Side-chain swaps in a nanobody against bacterial inorganic pyrophosphatase Ppa

The starting design is a nanobody (VHH) modelled with all three CDR loops against the target, the bacterial inorganic pyrophosphatase Ppa.

Target sequence: MIEKSQKEFAVEKYQEADLNQTHRFFIGVPQRHPEDDKILILLTDPFSKHKEFYEFSIDSIGHLEEIGTIANEDGESAMQVRVWVKKGMTAIKAKPFIVK

Starting nanobody: QVQLVESGGGLVQAGGSLRLSCVVSGSIPDVFSIGWYRQAPGKQRELVAAIYLGDIINYVDSVKGRFTISKDNAKKTVYLQMNSLKPEDTADYFCNLKDFDIPGRQVWGQGTQVTVSS

Backbone model:
Amino acid sequence: MIEKSQKEFAVEKYQEADLNQTHRFFIGVPQRHPEDDKILILLTDPFSKHKEFYEFSIDSIGHLEEIGTIANEDGESAMQVRVWVKKGMTAIKAKPFIVK
Amino acid sequence: QVQLVESGGGLVQAGGSLRLSCVVSGSIPDVFSIGWYRQAPGKQRELVAAIYLGDIINYVDSVKGRFTISKDNAKKTVYLQMNSLKPEDTADYFCNLKDFDIPGRQVWGQGTQVTVSS
């Protein structure tokens, strides 16, 4: 994934072995960040009421690919992607918890 | 509801070029991707190129460096520029929109045939 002028080079830069050396992959359902179009939200548990997710800078993503659709027992479905994120970049992981 | 209409397919000799267009109409979702898939006879439909949220672009390995996906937001149109065409690119090409809201949904166009002769 890379939409900017640098991102047209994602095709030329993608090699699985090279990506694994310099990137780490994450799996989830991509969503729009509500305030910053330079941030990708990646849901890791898309059917939960209180969702876990990552926030990645789009500039840190070297490649994105579809990996399929998952469904819950109620017939809801979500489209999963794999994103390779540059090692060494800062990201946010959000995990809900029960307040006791 | 969203509608997708493809155009630009046809017969071309190996080494040639074609440009496919996909016009998007209707109620476009806020969180979506749009792209091109192809299906050759007897094979499963496969991704060719897609533009995802944040303008992240992905290509299947076999078209990298030869095909370019682009969009024109004003015309609500997505293009696939296909250069250096090979006989193995012969297939029906389909435009696809994926709505990433939950539940996930997708819409397909009717397809446009590309035939590359040797």

Residues are numbered sequentially along each chain, not by an antibody scheme. All structures and outcomes here are computer predictions, and none has been confirmed by experiment.

CDR1 lies by the target's Gln31 and Arg32. CDR2 covers the target's Leu40, Ile61 and Leu64, while CDR3 reaches from its Pro30 to its Ser77, Ala78 and Met79. The binder's Tyr37, Tyr52 and Lys98 converge on the target's Glu66. Every swap is made in the binder, and each trial is compared with the parent, the best design up to that point.

1. In CDR2, Gly54 grazes the target's Ile58 and Asp55 has no lasting contact. Do Gly54Glu and Asp55Asn together do anything to predicted binding? Yes, they weaken it. The variant cannot be placed reliably on the target, so its contacts are unknown. Losing glycine's flexibility may strain the loop, but either swap could be responsible.

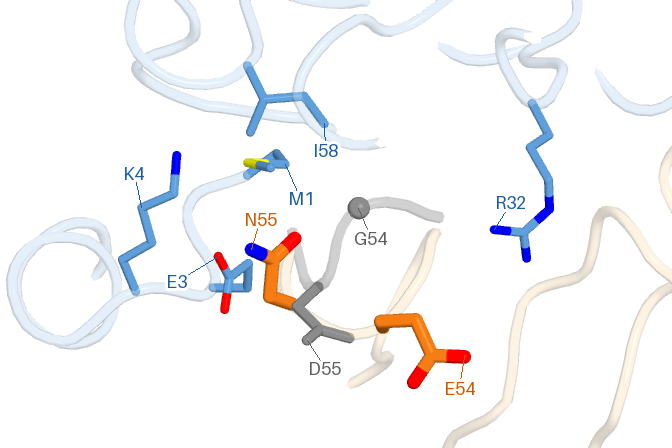
Gly54Glu and Asp55Asn overlaid on the parent's pose near the target's Arg32 and Ile58, with old side chains gray, new ones orange and target residues blue. Only one of the repeated predictions is pictured each time, with dashes for its possible hydrogen bonds; a bond that most other predictions lack is treated as absent in the text.

2. Neither Asp55 nor Tyr59 in CDR2 holds steady contact with the target. Is pairing Asp55Tyr with Tyr59Phe harmful or helpful to the modelled complex? Harmful. No dependable pose emerges, and the contacts do not explain why.

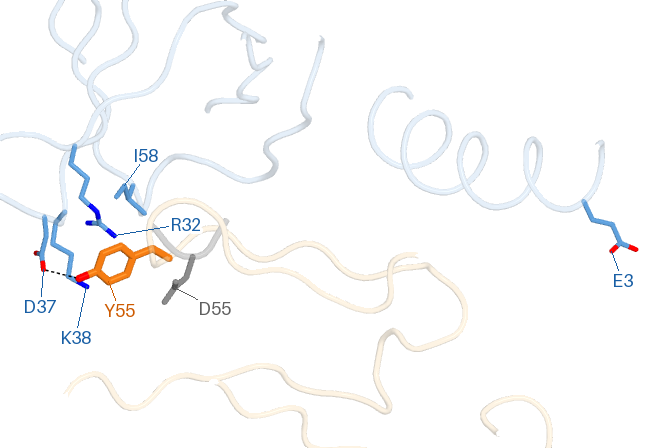
Asp55Tyr with the target's Arg32, Asp37, Lys38 and Ile58.

3. Leu53 in CDR2 rests against the target's Pro30 and Leu40. Is predicted binding preserved, improved or reduced following Leu53Glu? Reduced. The variant's position on the target is uncertain. A carboxylate is costly to take out of water, and these nonpolar neighbours probably offer it nothing in return.

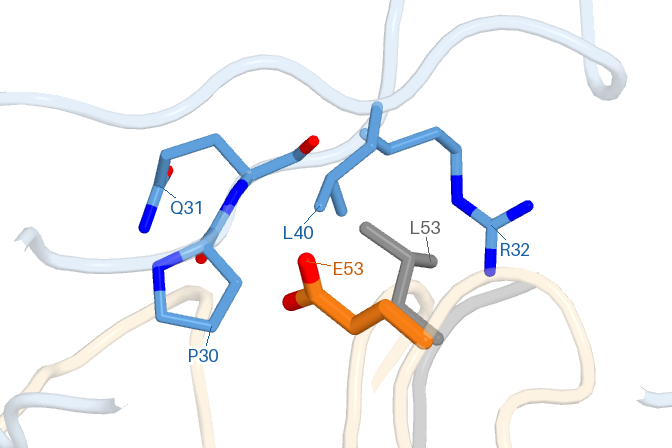
Leu53Glu overlaid on the parent's pose, beside the target's Pro30, Arg32 and Leu40.

4. Alongside Leu53 and its Pro30 and Leu40 contacts, the binder's Ile56 leans on the target's Ile61 and Leu64. Is the nanobody a worse binder, as modelled, after Leu53Asn and Ile56Lys? Yes, it is predicted to bind worse, with no trustworthy pose. Both swaps put polar groups against a greasy surface, a plausible cause that cannot be assigned to either alone.

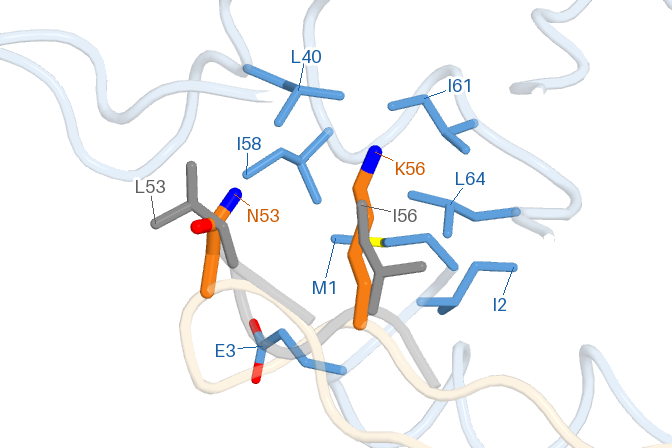
Leu53Asn and Ile56Lys overlaid on the parent's pose, near the target's Leu40, Ile61 and Leu64.

5. Ile56 touches the target's Ile61 and Leu64, and Asn58, also in CDR2, hydrogen-bonds to that leucine's backbone. Does a variant with Ile56Gln and Asn58Leu at least match the parent's predicted binding? No, it falls short, and its placement is unreliable. Glutamine is less hydrophobic than isoleucine, and leucine's side chain cannot hydrogen-bond, so both may be mismatched.

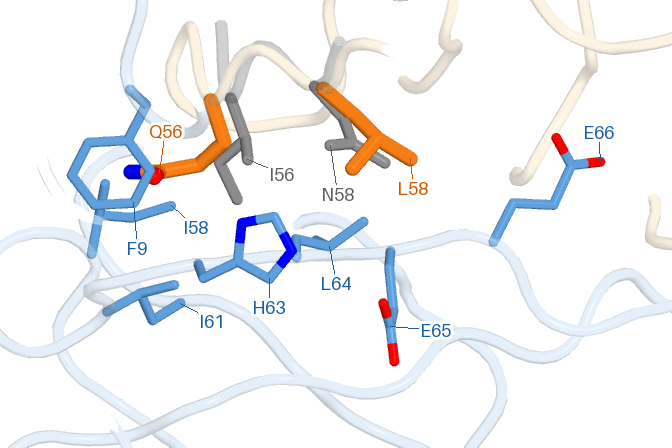
Ile56Gln and Asn58Leu with the target's Ile61, His63 and Leu64.

6. Asn58 bonds to the backbone of the target's Leu64, while Phe100 in CDR3 contacts the target's Pro30 and Met79 and makes a backbone hydrogen bond to its Gln31. With Asn58Phe and Phe100Leu, would the modelled binder hold on more firmly? No, less firmly. The pose is too uncertain to read, though the loss of either the amide or the ring at 100 could matter.

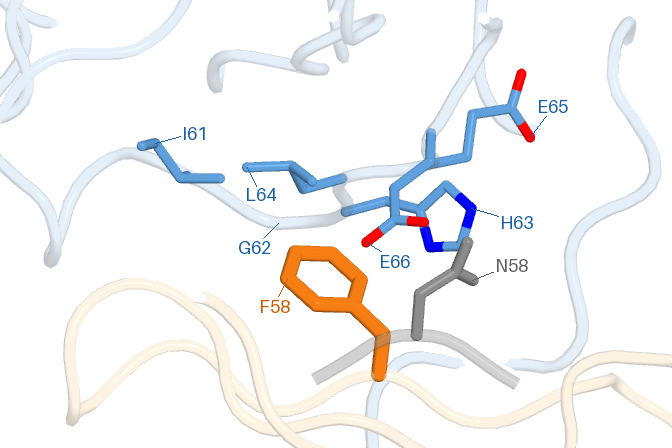
Asn58Phe with the target's His63, Leu64 and Glu65.

7. Pro29 in CDR1 makes no persistent contact with the target. Does Pro29Ser change predicted binding at all? Yes, it strengthens it greatly, and this variant becomes the parent. The pose shifts, and Ser29 makes a backbone hydrogen bond to the target's Arg32. The binder's Asp30 trades its own backbone bond to Arg32 for a salt bridge, and its Phe32 settles against the target's Pro30 and Leu64. Contacts from Val31 to the target's Gln31 and from Ile56 to its Leu64 lapse. Proline restricts the backbone and lacks an amide hydrogen, so removing it probably lets CDR1 fit better.

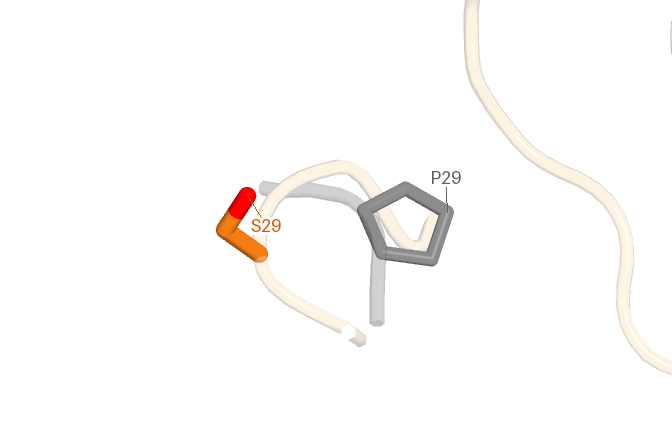
Pro29Ser, with the old binder overlaid on the new pose and no target residue near enough to draw.

8. Asn58 now touches the target's His63 while bonding to its Leu64 backbone. Phe100 lies against the target's Pro30, Gln31, Arg32 and Leu40, with a backbone bond to Gln31. Do Asn58Ser and Phe100Gln help or harm the predicted complex? They harm it. In a different pose, Ser58 keeps the Leu64 bond but leaves His63, and Gln100 only brushes Pro30 and Gln31. Losing the ring's broad contact is a likely cause, though not an isolated one.

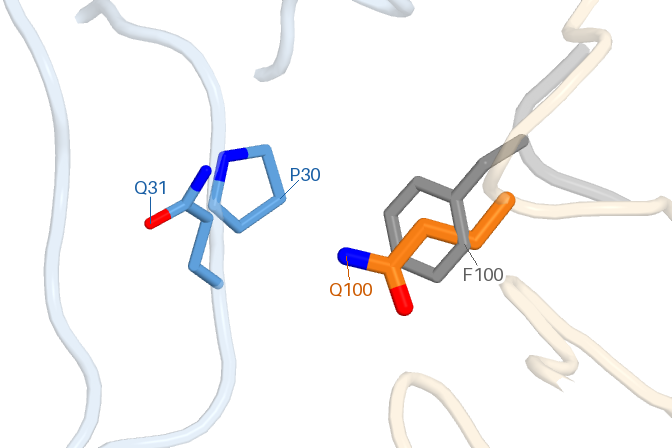
Phe100Gln by the target's Pro30 and Gln31, with the old binder overlaid on the new pose.

9. In CDR3, Asp101 just grazes the target's Gln31, and Gly104 pairs backbone to backbone with its Ser77. Do Asp101Gly and Gly104Leu preserve, improve or reduce computed binding? They improve it by a wide margin, and both are carried forward. As the pose shifts, Gly101 forms a backbone-to-backbone hydrogen bond with the target's Pro30. Leu104 keeps the Ser77 bond and adds contact with the target's Met79, while Ile102 regains the target's Phe47 and Ala78. Glycine may let the loop approach closely while leucine buries nonpolar surface, but their shares are unknown.

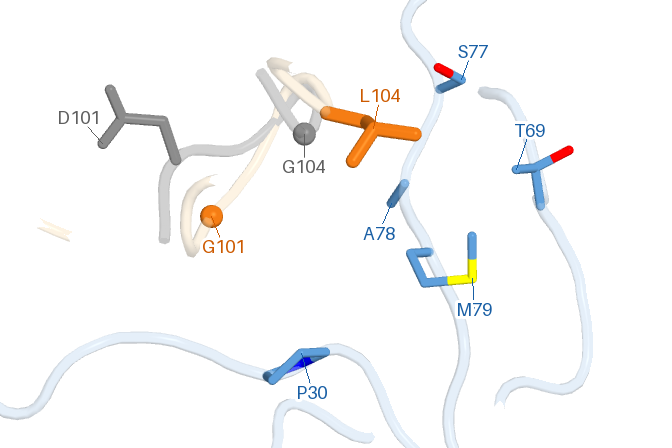
Asp101Gly and Gly104Leu with the target's Pro30, Ser77, Ala78 and Met79.

10. Tyr52 in CDR2 lies against the target's Leu64 and Glu66 and hydrogen-bonds to the latter, while Gly101 bonds to the target's Pro30. Do Tyr52Arg and Gly101Glu make a worse predicted binder than the parent? Yes, far worse. Arg52 keeps both neighbours and forms a salt bridge with Glu66, but Glu101 loses the Pro30 bond. The pose shifts, breaking the binder's Tyr37 bond to Glu66, and Asp99 replaces Asp30 in bridging to the target's Arg32. The new charge pairs apparently cannot offset these losses.

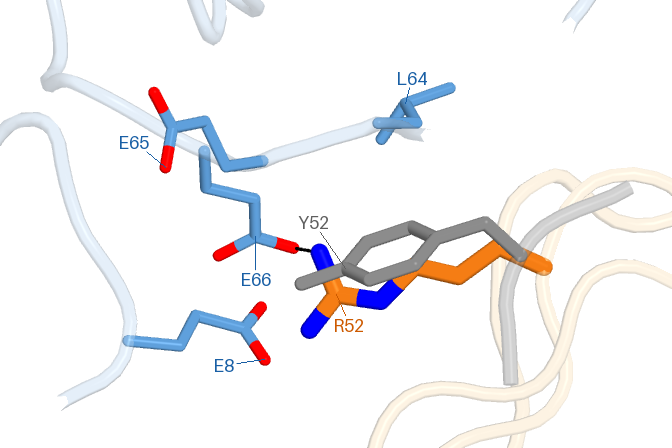
Tyr52Arg with the target's Leu64, Glu65 and Glu66.

11. Asp30 forms a salt bridge with the target's Arg32, and Leu53 now sits against its Leu40 and Ile58. Suppose the bar is predicted binding at least as good as the parent's: do Asp30Val and Leu53Asp clear it? No, they fall far short. Val30 still touches Arg32, but in a shifted pose Asp53 takes over the salt bridge and gives up the nonpolar contacts. The binder's Phe100 also leaves the target's Gln31 and Arg32. This fits the Leu53Glu result, although Val30 may contribute.

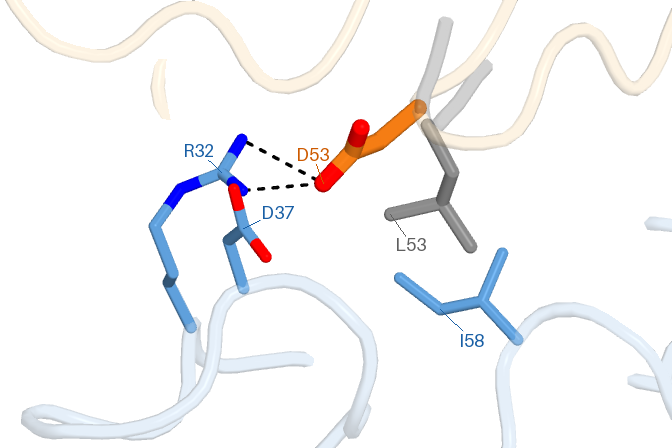
Leu53Asp near the target's Arg32, Asp37 and Ile58, with the old binder overlaid on the new pose.

12. Phe32 in CDR1 nestles among the target's Pro30, Leu64 and Val81. Would Phe32Tyr give a firmer predicted hold? No, a looser one. Tyr32 retains only Pro30. The sole difference is a hydroxyl, which suggests that this hydrophobic spot has little room or tolerance for a polar group.

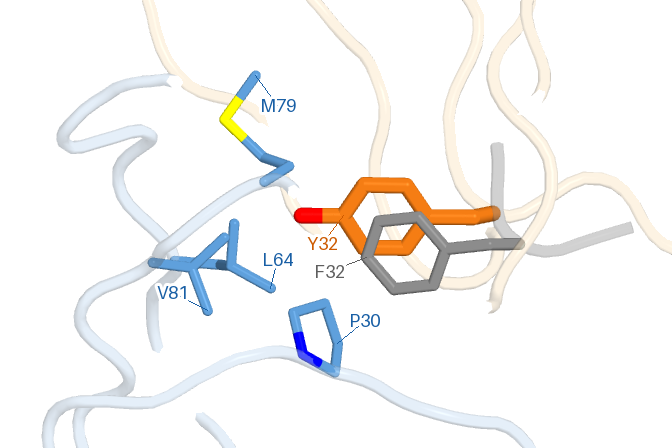
Phe32Tyr with the target's Pro30, Leu64, Met79 and Val81.

13. Asn58 touches the target's His63 and bonds to its Leu64 backbone, while Gly101 bonds to its Pro30. Do Asn58Arg and Gly101Ala have any effect on modelled binding? Yes, they weaken it. Arg58 abandons those partners for a salt bridge with the target's Glu65, and Ala101 has no lasting contact. Phe100 regains its backbone bond to the target's Gln31, but Ile102 leaves the target's Pro46. The lost hydrogen bonds seem to outweigh the gains.

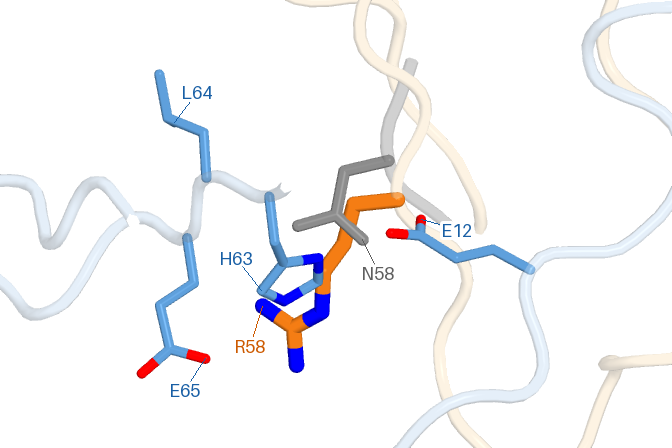
Asn58Arg with the target's His63, Leu64 and Glu65.

14. Phe100 covers the target's Pro30, Gln31 and Arg32, and Leu104 touches its Met79 while bonding to its Ser77. Are Phe100Leu and Leu104Gly helpful or harmful in the prediction? Very harmful. Leu100 keeps the same neighbours, and Gly104 keeps the Ser77 bond but loses Met79. The pose shifts, taking Tyr37 off the target's Glu66, and Ile56 and Asn58 off its His63. Smaller CDR3 side chains may brace the whole interface less well, though neither swap is tested alone here.

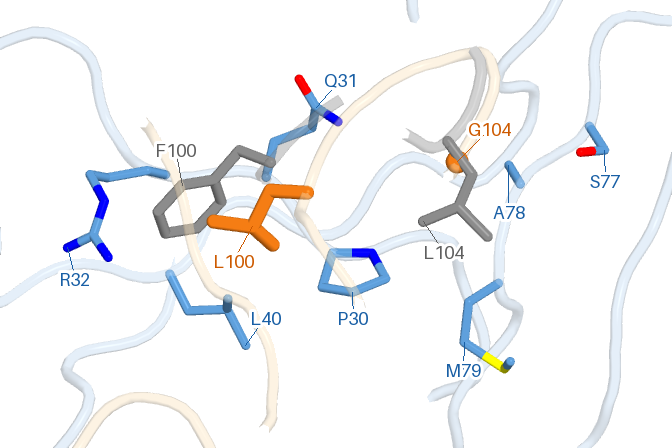
Phe100Leu and Leu104Gly with the target's Pro30, Gln31, Arg32, Ser77 and Met79.

15. Asp30 is salt-bridged to the target's Arg32, and Asp55 has no steady partner. After Asp30Asn and Asp55Val, is predicted binding preserved, improved or reduced? Improved, and this variant becomes the parent. Asn30 only skims Arg32, Val55 lightly meets the target's Ile58, and the framework's Asp61 comes near the like-charged Glu12 of the target. These contacts do not explain the gain, but they suggest the salt bridge is dispensable.

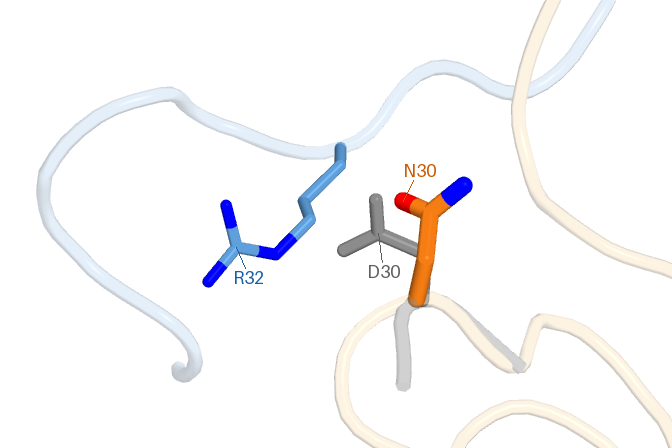
Asp30Asn beside the target's Arg32.

16. Gly101 still pairs its backbone with that of the target's Pro30. Is the binder predicted to be worse than the parent after Gly101Gln? Yes, it is. Gln101 makes no stable contact, although Pro103 gains one with the target's Glu76. Aspartate, glutamate, alanine and glutamine at 101 all lack the Pro30 bond, so the loop probably needs a shape or closeness that glycine allows.

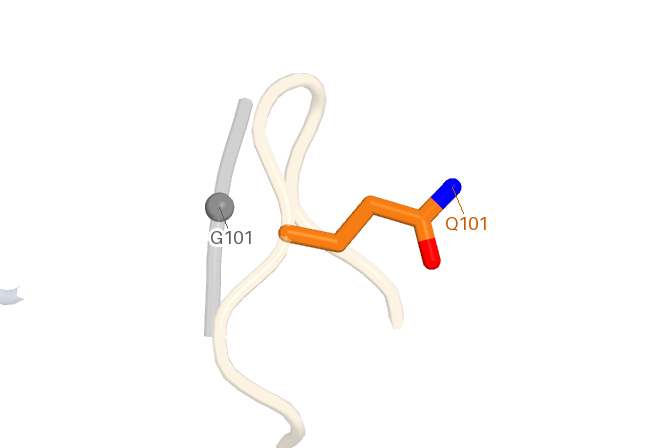
Gly101Gln, with the old binder overlaid on the new pose and no target residue within drawing range.

17. Ile56 now rests on the target's Ile61 and His63, while Leu104 bonds to its Ser77 and touches its Met79. Does the variant with Ile56Asn and Leu104Ile measure up to the parent in predicted binding? No, it falls short. Asn56 exchanges packing for a hydrogen bond to the Ile61 backbone, and Ile104 keeps Met79 but loses the Ser77 bond. Gly101 also loses the target's Pro30, and Ile102 its Phe47, despite new CDR3 contacts with the target's Leu40 and Gln31. Isoleucine's branch near the backbone may distort the loop, but Asn56 could matter as much.

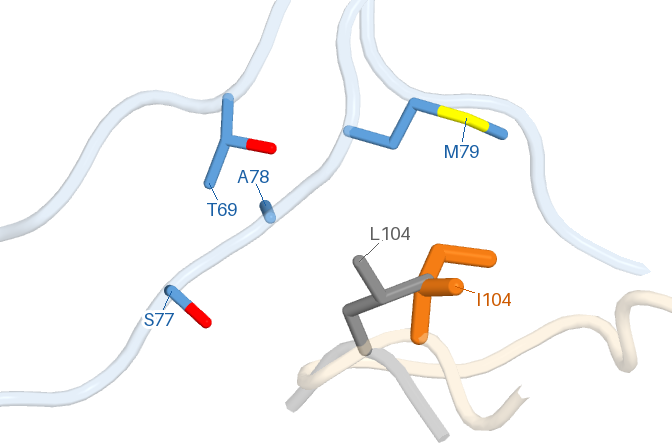
Leu104Ile with the target's Thr69, Ser77, Ala78 and Met79.

18. Ser29 makes a backbone bond to the target's Arg32, and Phe32 sits among its Pro30, Leu64 and Val81. With Ser29Gln and Phe32His, would the computed grip be firmer? No, less firm. Gln29 keeps the bond, but His32 holds only Pro30, as tyrosine did. Gly101 loses its bond to that proline, while Asp61 moves away from the target's Glu12. The more polar ring is the likelier cause, though this is not isolated.

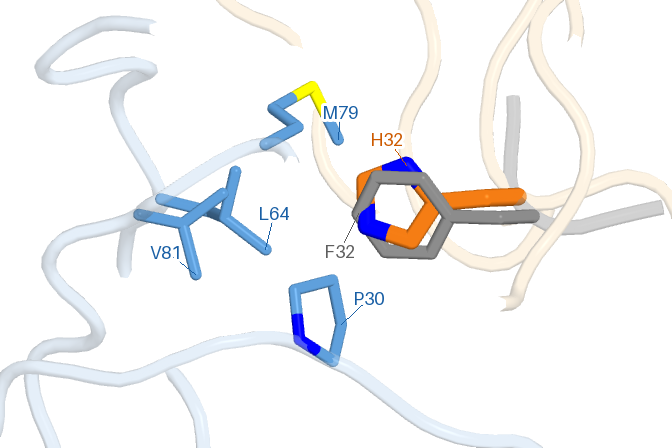
Phe32His with the target's Pro30, Leu64, Met79 and Val81.

The best design overall comes from trial 15 and carries Pro29Ser, Asp30Asn, Asp55Val, Asp101Gly and Gly104Leu. It is predicted to bind far better than the start, with a confidently modelled interface.

Final nanobody: QVQLVESGGGLVQAGGSLRLSCVVSGSISNVFSIGWYRQAPGKQRELVAAIYLGVIINYVDSVKGRFTISKDNAKKTVYLQMNSLKPEDTADYFCNLKDFGIPLRQVWGQGTQVTVSS

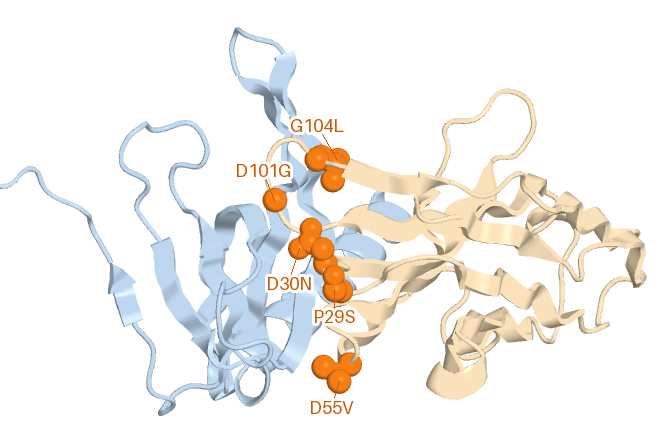
The whole final complex, with the target pale blue, the binder pale orange and side chains that differ from the start as orange spheres.

Against this target, the predictions favor nonpolar side chains on its hydrophobic surface. The clearest cases are the binder's Phe32, against the target's Pro30, Leu64 and Val81, and Leu53, against its Leu40, Ile58 and Leu64. Evidence from paired swaps also supports Ile56 by the target's Ile61, Phe100 over its Pro30 to Arg32, and Leu104 on its Met79. Ile102, never varied, contacts the target's Val29, Pro46, Phe47 and Ala78.

They also favor loops that can make hydrogen bonds involving the backbone: serine rather than proline at binder position 29 for the target's Arg32, Asn58 for its Leu64, Gly101 for its Pro30, and the backbone of Leu104 for its Ser77. The binder's Tyr37, Tyr52 and Lys98 supply polar partners for the target's Glu66, and neutral residues at 30 and 55 do well as a pair. The predictions argue against polar groups at 32, 53 or 56, a side chain at 101, and new salt bridges gained at the expense of existing packing or hydrogen bonds.